Swapping side chains in a minibinder against a bacterial RNase H domain

The target is a bacterial RNase H type-1 domain-containing protein.

Target sequence: MVVAYIDGGSRGNPGLAGYGVCIEHPDGTLCDELYESVGVATNNVAEYRGLLAALRYFLSHEYRDAIIRSDSQLLVRQMRGEYRVRHSGLRLLYKEACELVDQLGQINFEHVPREMNVNADRLANLAMDQAEAITD

Starting binder: PPDFSDAELDAIFAFVRRIVRGSREGADDYAMDAIKEIEAARRGEPPSRGYSREFYRVLAEVRQFVRDQ

Predicted structure:
């Protein structure tokens, strides 16, 4: 079992975007850190891309029992089936996320305050900073 | 329990689509960000930074719209 914190960001909205995922063992020790730029996107699209990265990480490392934490209560409620996904650009990403959750079996979603999500935020900014350096 | 009902969320998305020029995806993204900021403020959390000037105008409009409901 692991706990993954996710966040996305963009420089401009849409603009240069990236996500961060901080993965911890249950005792709070670091398991892994993921981050990647995703081209031109909105921060909400970037965060869903981070969600997909976390879920794919779980599948490839056989973490079938995990908690995903986000400072977006809206995302958490969408993934719990409590809110419909109304954003037209997220529907495919949402469908892919649901398919991965079904394959994994024991994925739970939790909201956390923004100050508890700073590592994922840092990783998203790192991804965007590295992409900016490459493109001039 | 959610801070907004489905009816309120439908109304917010529709409202933002009316006041934002450009693509439906862009308006929907502003609507999501506005909802997130309003929910965060209701929890006493600090606002996010780095939004565009246009978004902050949209957020002010959404705050007023929600207040008038």
């Amino acid at each position: 079992m692991v706990v993954a914190y996710i966040d996305g960001g963009s420089r401009g909205n849409p603009g240069l975007a990236g996500y961060g995922v901080c993965i911890e063992h249950p005792d709070g020790t670091l398991c892994d850190e993921l981050y990647e730029s995703v081209g031109v996107a909105t921060n909400n699209v970037a965060e869903y891309r981070g969600l997909l990265a976390a879920l794919r990480y779980f599948l490839s490392h056989e973490y079938r029992d995990a908690i995903i934490r986000s400072d977006s209560q809206l995302l958490v409620r969408q993934m719990r089936g409590e809110y419909r996904v109304r954003h037209s650009g997220l529907r495919l990403l949402y469908k892919e996320a649901c398919e991965l959750v079904d394959q994994l079996g024991q994925i739970n979603f939790e909201h956390v305050p923004r100050e508890m999500n700073v590592n994922a935020d840092r990783l998203a900014n790192l991804a965007m900073d590295q992409a900016e350096a490459i493109t001039d | 329990p959610p801070d907004f009902s489905d009816a309120e969320l439908d109304a917010i998305f529709a409202f933002v689509r009316r006041i934002v020029r450009g693509s439906r995806e862009g308006a929907d993204d502003y609507a999501m960000d506005a909802i997130k900021e309003i929910e965060a403020a209701r929890r006493g959390e600090p606002p996010s930074r780095g939004y565009s000037r246009e978004f902050y105008r949209v957020l002010a409009e959404v705050r007023q719209f929600v207040r008038d409901q």

Nothing here was measured; all structures and binding effects are computational predictions.

For binding, the first step, P1W+D28T+K36S, was predicted to be very harmful. Binder K36, in helix 2, had hydrogen-bonded to target N44 and lain against S72 and L74, which the short serine no longer reached. T28 dropped the hydrogen bond to target S88, and W1 the backbone bond to R77. Any of these could have contributed.

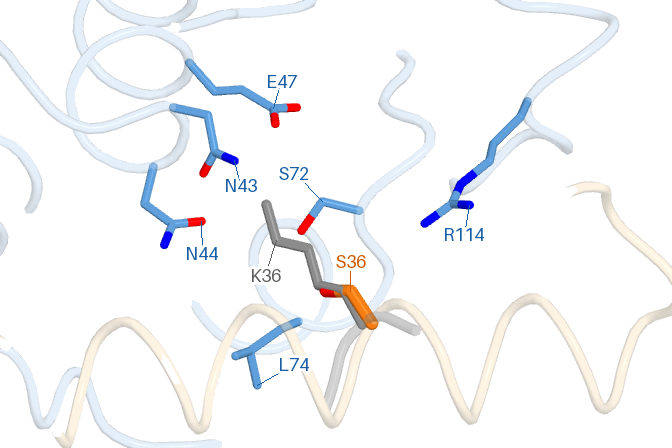
K36S near target N44, S72 and L74, with the old side chain gray, the new one orange and target residues blue. Dashes in these pictures mark polar contacts in a single prediction; only those that persist from model to model count as bonds in the text.

The modeled complex suggested that R43Q left binding about level with the parent, the best design so far. The helix 2 arginine had hydrogen-bonded to target Q73 and H111, which glutamine only grazed. New contacts from binder D3 and D28 may have compensated.

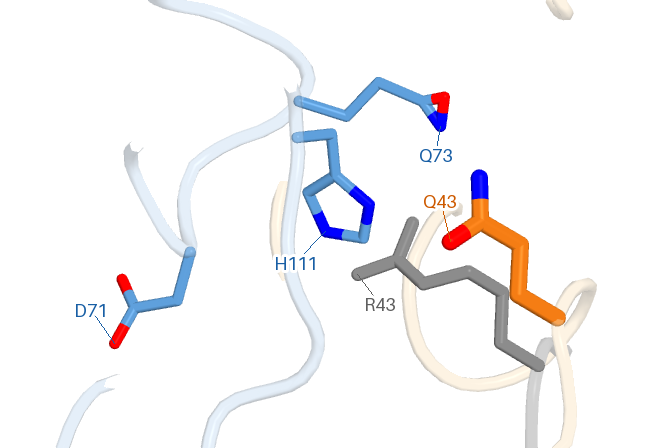
R43Q beside target Q73 and H111.

What D3W+R17E+D28V produced was weaker predicted binding. W3 settled against target Q73, and E17 in helix 1 traded a bond to the R86 backbone for a salt bridge with that residue. Valine, with no polar side-chain atoms, lost D28's bond to S88, and the binder's first two prolines let go. The new salt bridge apparently could not make up the difference.

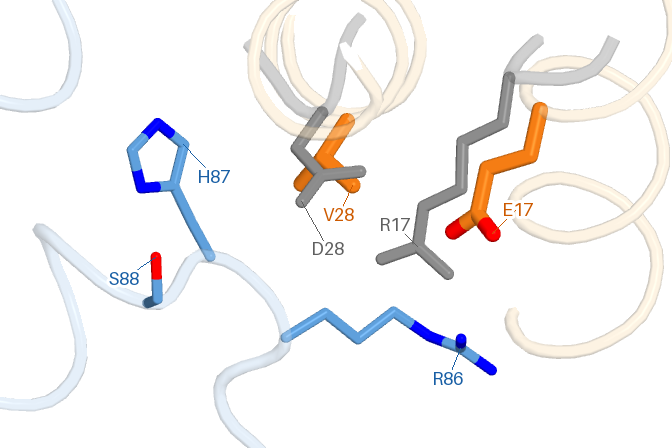
D28V and R17E near target R86, H87 and S88.

When F4L+D29G was introduced, the predicted complex was much weaker, with no reliable placement of the binder. D29 had hydrogen-bonded to target N13, T42, N44 and H87. Glycine offers no side chain for that network and tends to destabilize helices, so I suspect it more than the loop swap F4L, though neither was tried alone.

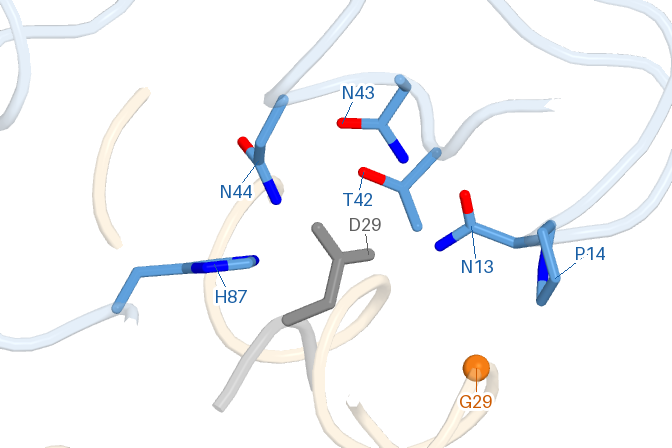
D29G laid onto the parent's pose, near target N13, T42, N44 and H87.

E39D came out as probably neutral in the prediction. The shorter acid in helix 2 lost the salt bridge to target R77 and only brushed Q73, suggesting that this bridge was dispensable.

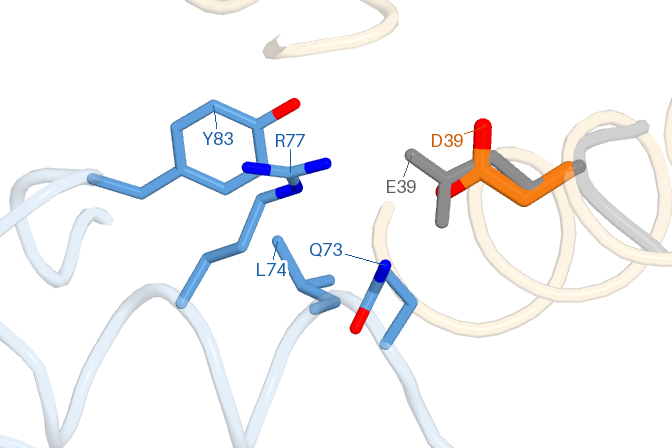
E39D near target Q73 and R77.

For predicted binding, A40M was inconsequential. Methionine reached from helix 2 to rest on target R114, which alanine had hardly touched. However, the salt bridges from binder E37 to R114 and E39 to R77 disappeared, perhaps cancelling the benefit.

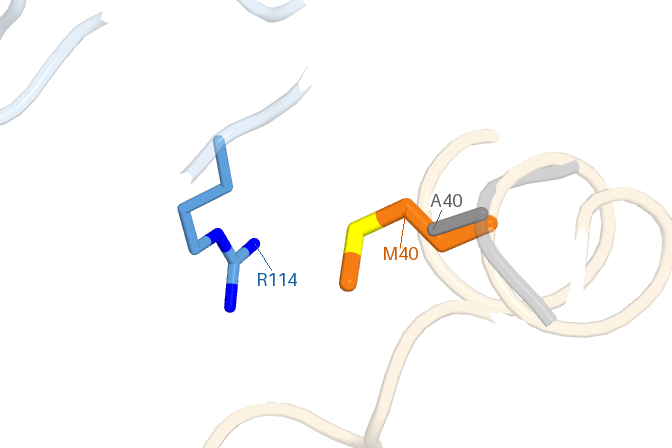
A40M beside target R114.

The model suggested that M32R+E39P greatly loosened binding. R32 kept methionine's packing on target N44, L74 and L90 but left H87, P39 lost the R77 salt bridge, and the binder shifted. Since E39D had shed that bridge harmlessly, likelier causes are proline disrupting helix 2 or a positive charge approaching an arginine-rich surface.

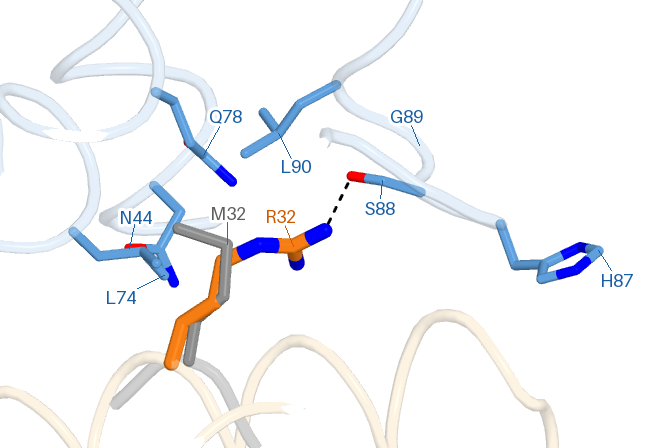
M32R among target N44, L74, H87 and L90.

F4W produced tighter predicted binding, and this design became the parent. The binder's N-terminal loop kept its backbone hydrogen bond to target Y83, and the larger indole ring now also packed against that tyrosine. This plausibly helped, though contacts elsewhere rearranged too.

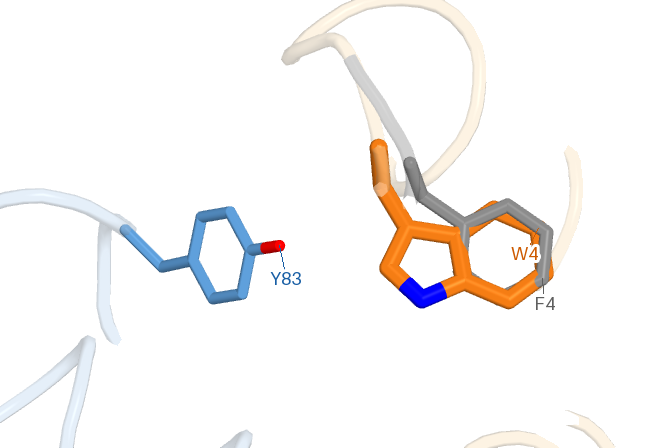
F4W beside target Y83.

With F13Y+M32D introduced, the modeled complex was tighter again, and both swaps were carried forward. Y13, in helix 1, stayed on target R86 but left H87. D32 kept L74 and H87 while giving up N44 and L90, and binder K36 gained a salt bridge to target E47. An acid may suit this basic neighborhood, but the credit cannot be divided between the swaps.

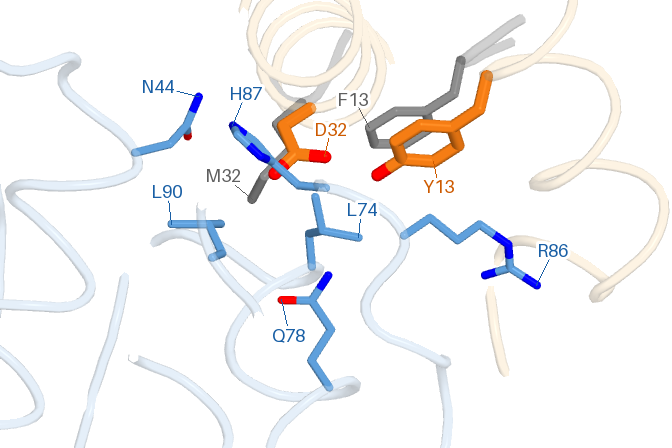
M32D and F13Y near target L74, R86 and H87.

Y13E was predicted to make a far worse binder, and no dependable pose emerged. Glutamate might look like a natural partner for target R86, but phenylalanine and tyrosine had both given that arginine a flat ring to lie on. The ring seems to matter, possibly also for the binder's own fold.

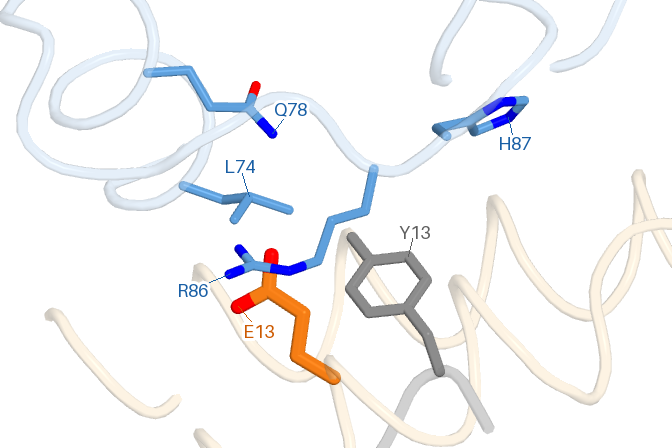
Y13E laid onto the parent's pose, near target R86 and H87.

For binding, W4F+S48A+R49E made little predicted difference. F4 kept the backbone bond to target Y83 without tryptophan's packing. In the loop after helix 2, alanine removed the hydrogen bond from S48 to target R114, while position 49 made no lasting contact either way. Binder E39 picked up R77 and Y83, perhaps balancing the losses.

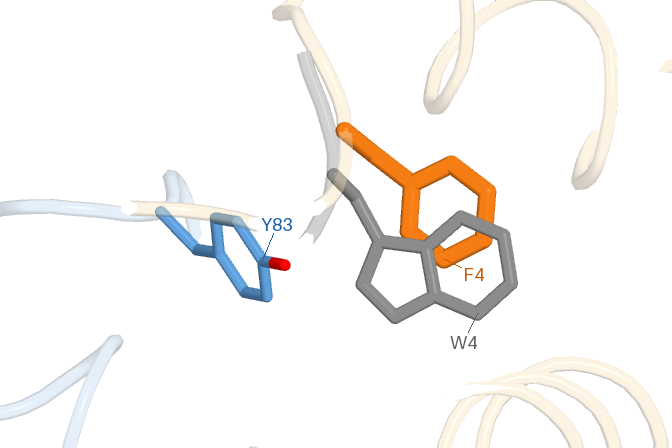
W4F next to target Y83.

The modeled complex suggested that D6E did not change binding. Aspartate in helix 1 already paired with target R86, and the longer glutamate reached R84 too. Either acid seemed adequate, perhaps because exposed salt bridges compete with water and often add little.

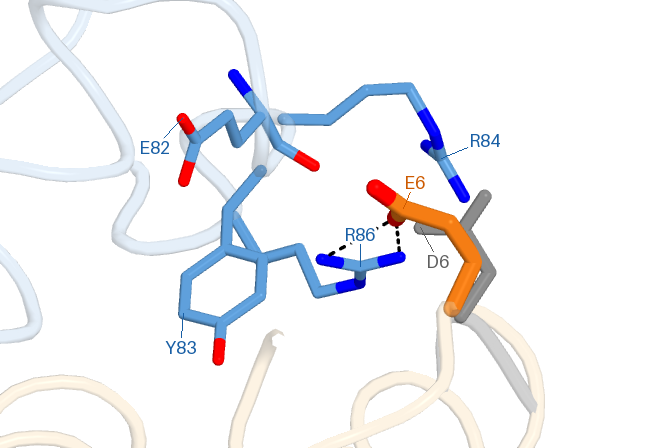
D6E near target R84 and R86.

What E45K produced was much weaker predicted binding. This loop glutamate had packed on target P113, close to the like-charged E115, so reversing its charge might have looked attractive. Yet lysine lost P113 and scarcely met E115, and binder D29 lost its bonds to T42 and N44. Repulsion from target R114 is possible, but the local contacts do not explain so large a drop.

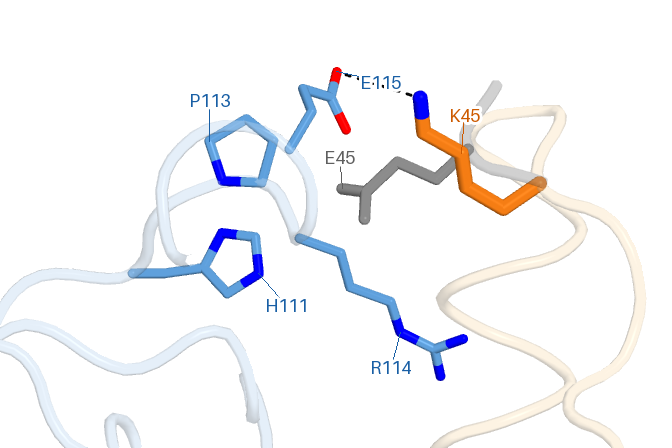
E45K near target P113, R114 and E115.

When L9K+E39Q+R43L was introduced, the predicted complex was far weaker and had no trustworthy pose. L9 in helix 1 had nestled against target Y83 and R86, where lysine would bring a positive charge up to an arginine. Leucine at 43 could not keep the hydrogen bond to H111, while E39 had been only marginally involved. Earlier tolerance at 39 and 43 points toward L9K, without proving it.

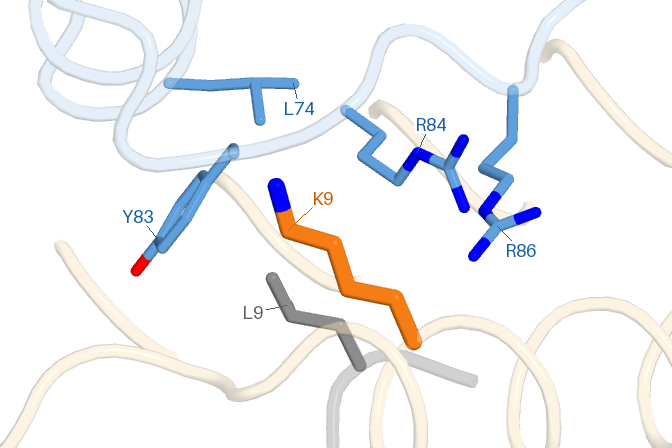
L9K near target Y83, R84 and R86.

W4F+E37Q+R49E was probably an improvement, by the prediction, and became the parent. F4 again lost the ring packing on target Y83, Q37 in helix 2 gave up the R114 salt bridge, and E49 stayed out of contact. Elsewhere, binder D6 gained target R84 and R24 met S88. Compared with the neutral W4F+S48A+R49E, keeping S48 or adding Q37 could have made the difference; the swapped residues' own contacts do not explain the gain.

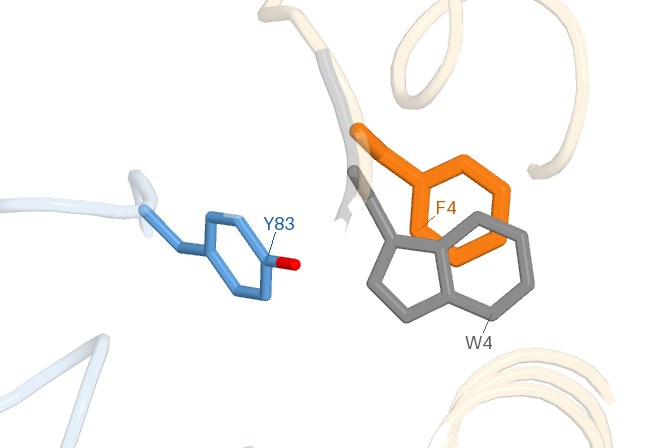
W4F beside target Y83.

For binding, E25L+D28Q was predicted to be severely harmful. Early in helix 2, E25 had lain against target H87 and G89, while D28 touched H87 and hydrogen-bonded to S88. Neither replacement held a steady contact, and the binder moved, suggesting that these acids together helped register the helix.

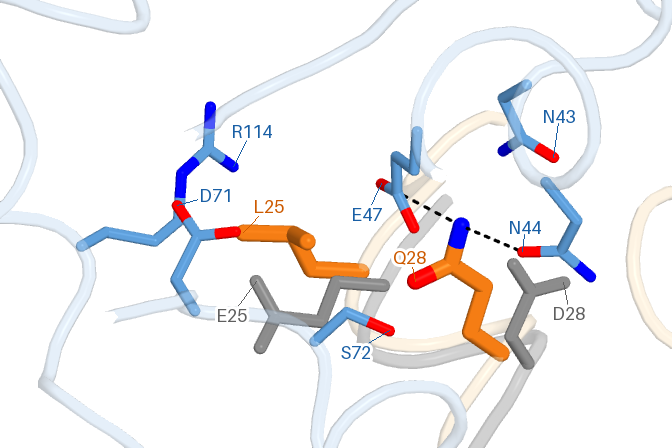
D28Q and E25L, with the old binder laid onto the new pose, near target N44, E47 and R114.

The model suggested that D28H left binding essentially unchanged. Histidine still packed on target H87 and hydrogen-bonded to the backbone of S88, adding that of R86. Charge therefore seemed optional here. Threonine, valine and glutamine had all lost the S88 bond in poorer designs, although always alongside other swaps.

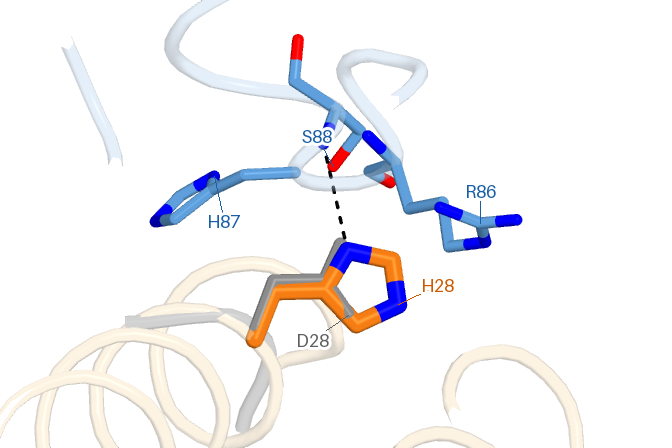
D28H near target R86, H87 and S88.

P47Q produced weaker predicted binding. Proline had only skimmed target R114, and glutamine made no stable contact. Proline's rigidity may have shaped the loop that presented binder P46 and S48 to that arginine, an effect that direct contacts would miss.

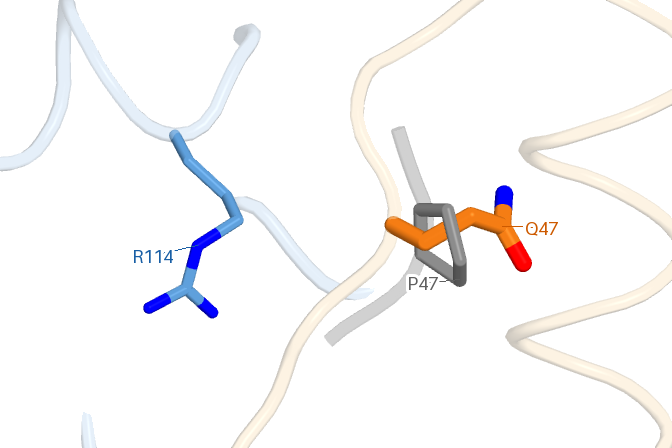
P47Q near target R114.

With F4M+L9F+I35G introduced, the modeled complex was much weaker and the binder repositioned. The backbone bond at position 4 moved from target Y83 to Q73, and F9 left R86 to lie on Q73, L74 and Y83. G35 lost isoleucine's slight touch on L74. Extra bulk at 9 or a glycine loosening helix 2 could each be responsible.

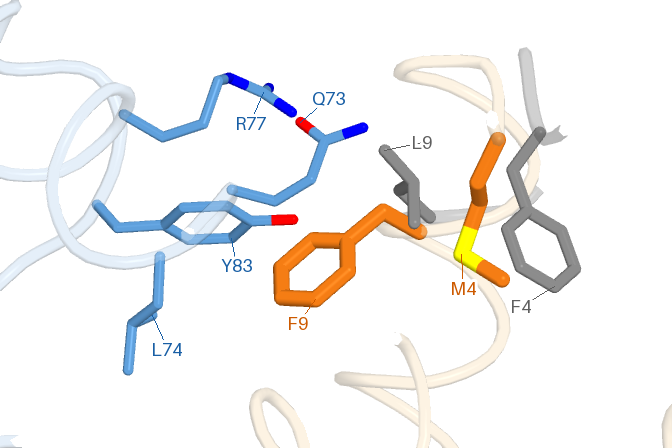
L9F and F4M, with the old binder laid onto the new pose, near target Q73, L74 and Y83.

The best design overall came from the W4F+E37Q+R49E step. It differed from the start by F13Y+M32D+E37Q+R49E, position 4 having returned to phenylalanine, and was predicted to bind far better, with a confidently modeled interface.

Final binder: PPDFSDAELDAIYAFVRRIVRGSREGADDYADDAIKQIEAARRGEPPSEGYSREFYRVLAEVRQFVRDQ

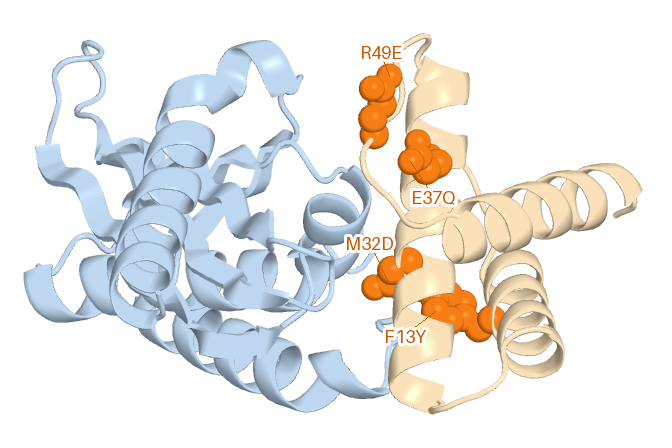
The final complex, with the target pale blue, the binder pale orange and side chains differing from the start as orange spheres.

For this target, the predictions favor a binder that meets the Y83 to H87 stretch with both acids and packing surface. That means acids at binder positions 6 and 10 for target R84 and R86, leucine at 9, and an aromatic ring at 13. Phenylalanine or tryptophan served at 4, where the backbone bonded to Y83.

Along helix 2, they favor keeping E25, aspartate or histidine at 28 to hydrogen-bond to target S88, D29 for T42, N44 and H87, and K36 for N44 and E47. Aspartate fitted at 32, at least alongside Y13. Much of this evidence came from combined swaps. Positions 39, 40 and 43 each tolerated a substitution, and the salt bridge from 37 was expendable. In the following loop, the predictions favor retaining E45 and P47.

The clearest things to avoid, by these predictions, are glutamate at 13, lysine at 45 and glutamine at 47. Glycine or proline within helix 2 and positive charges at 9 or 32 are also suspect, though they were only seen together with other swaps.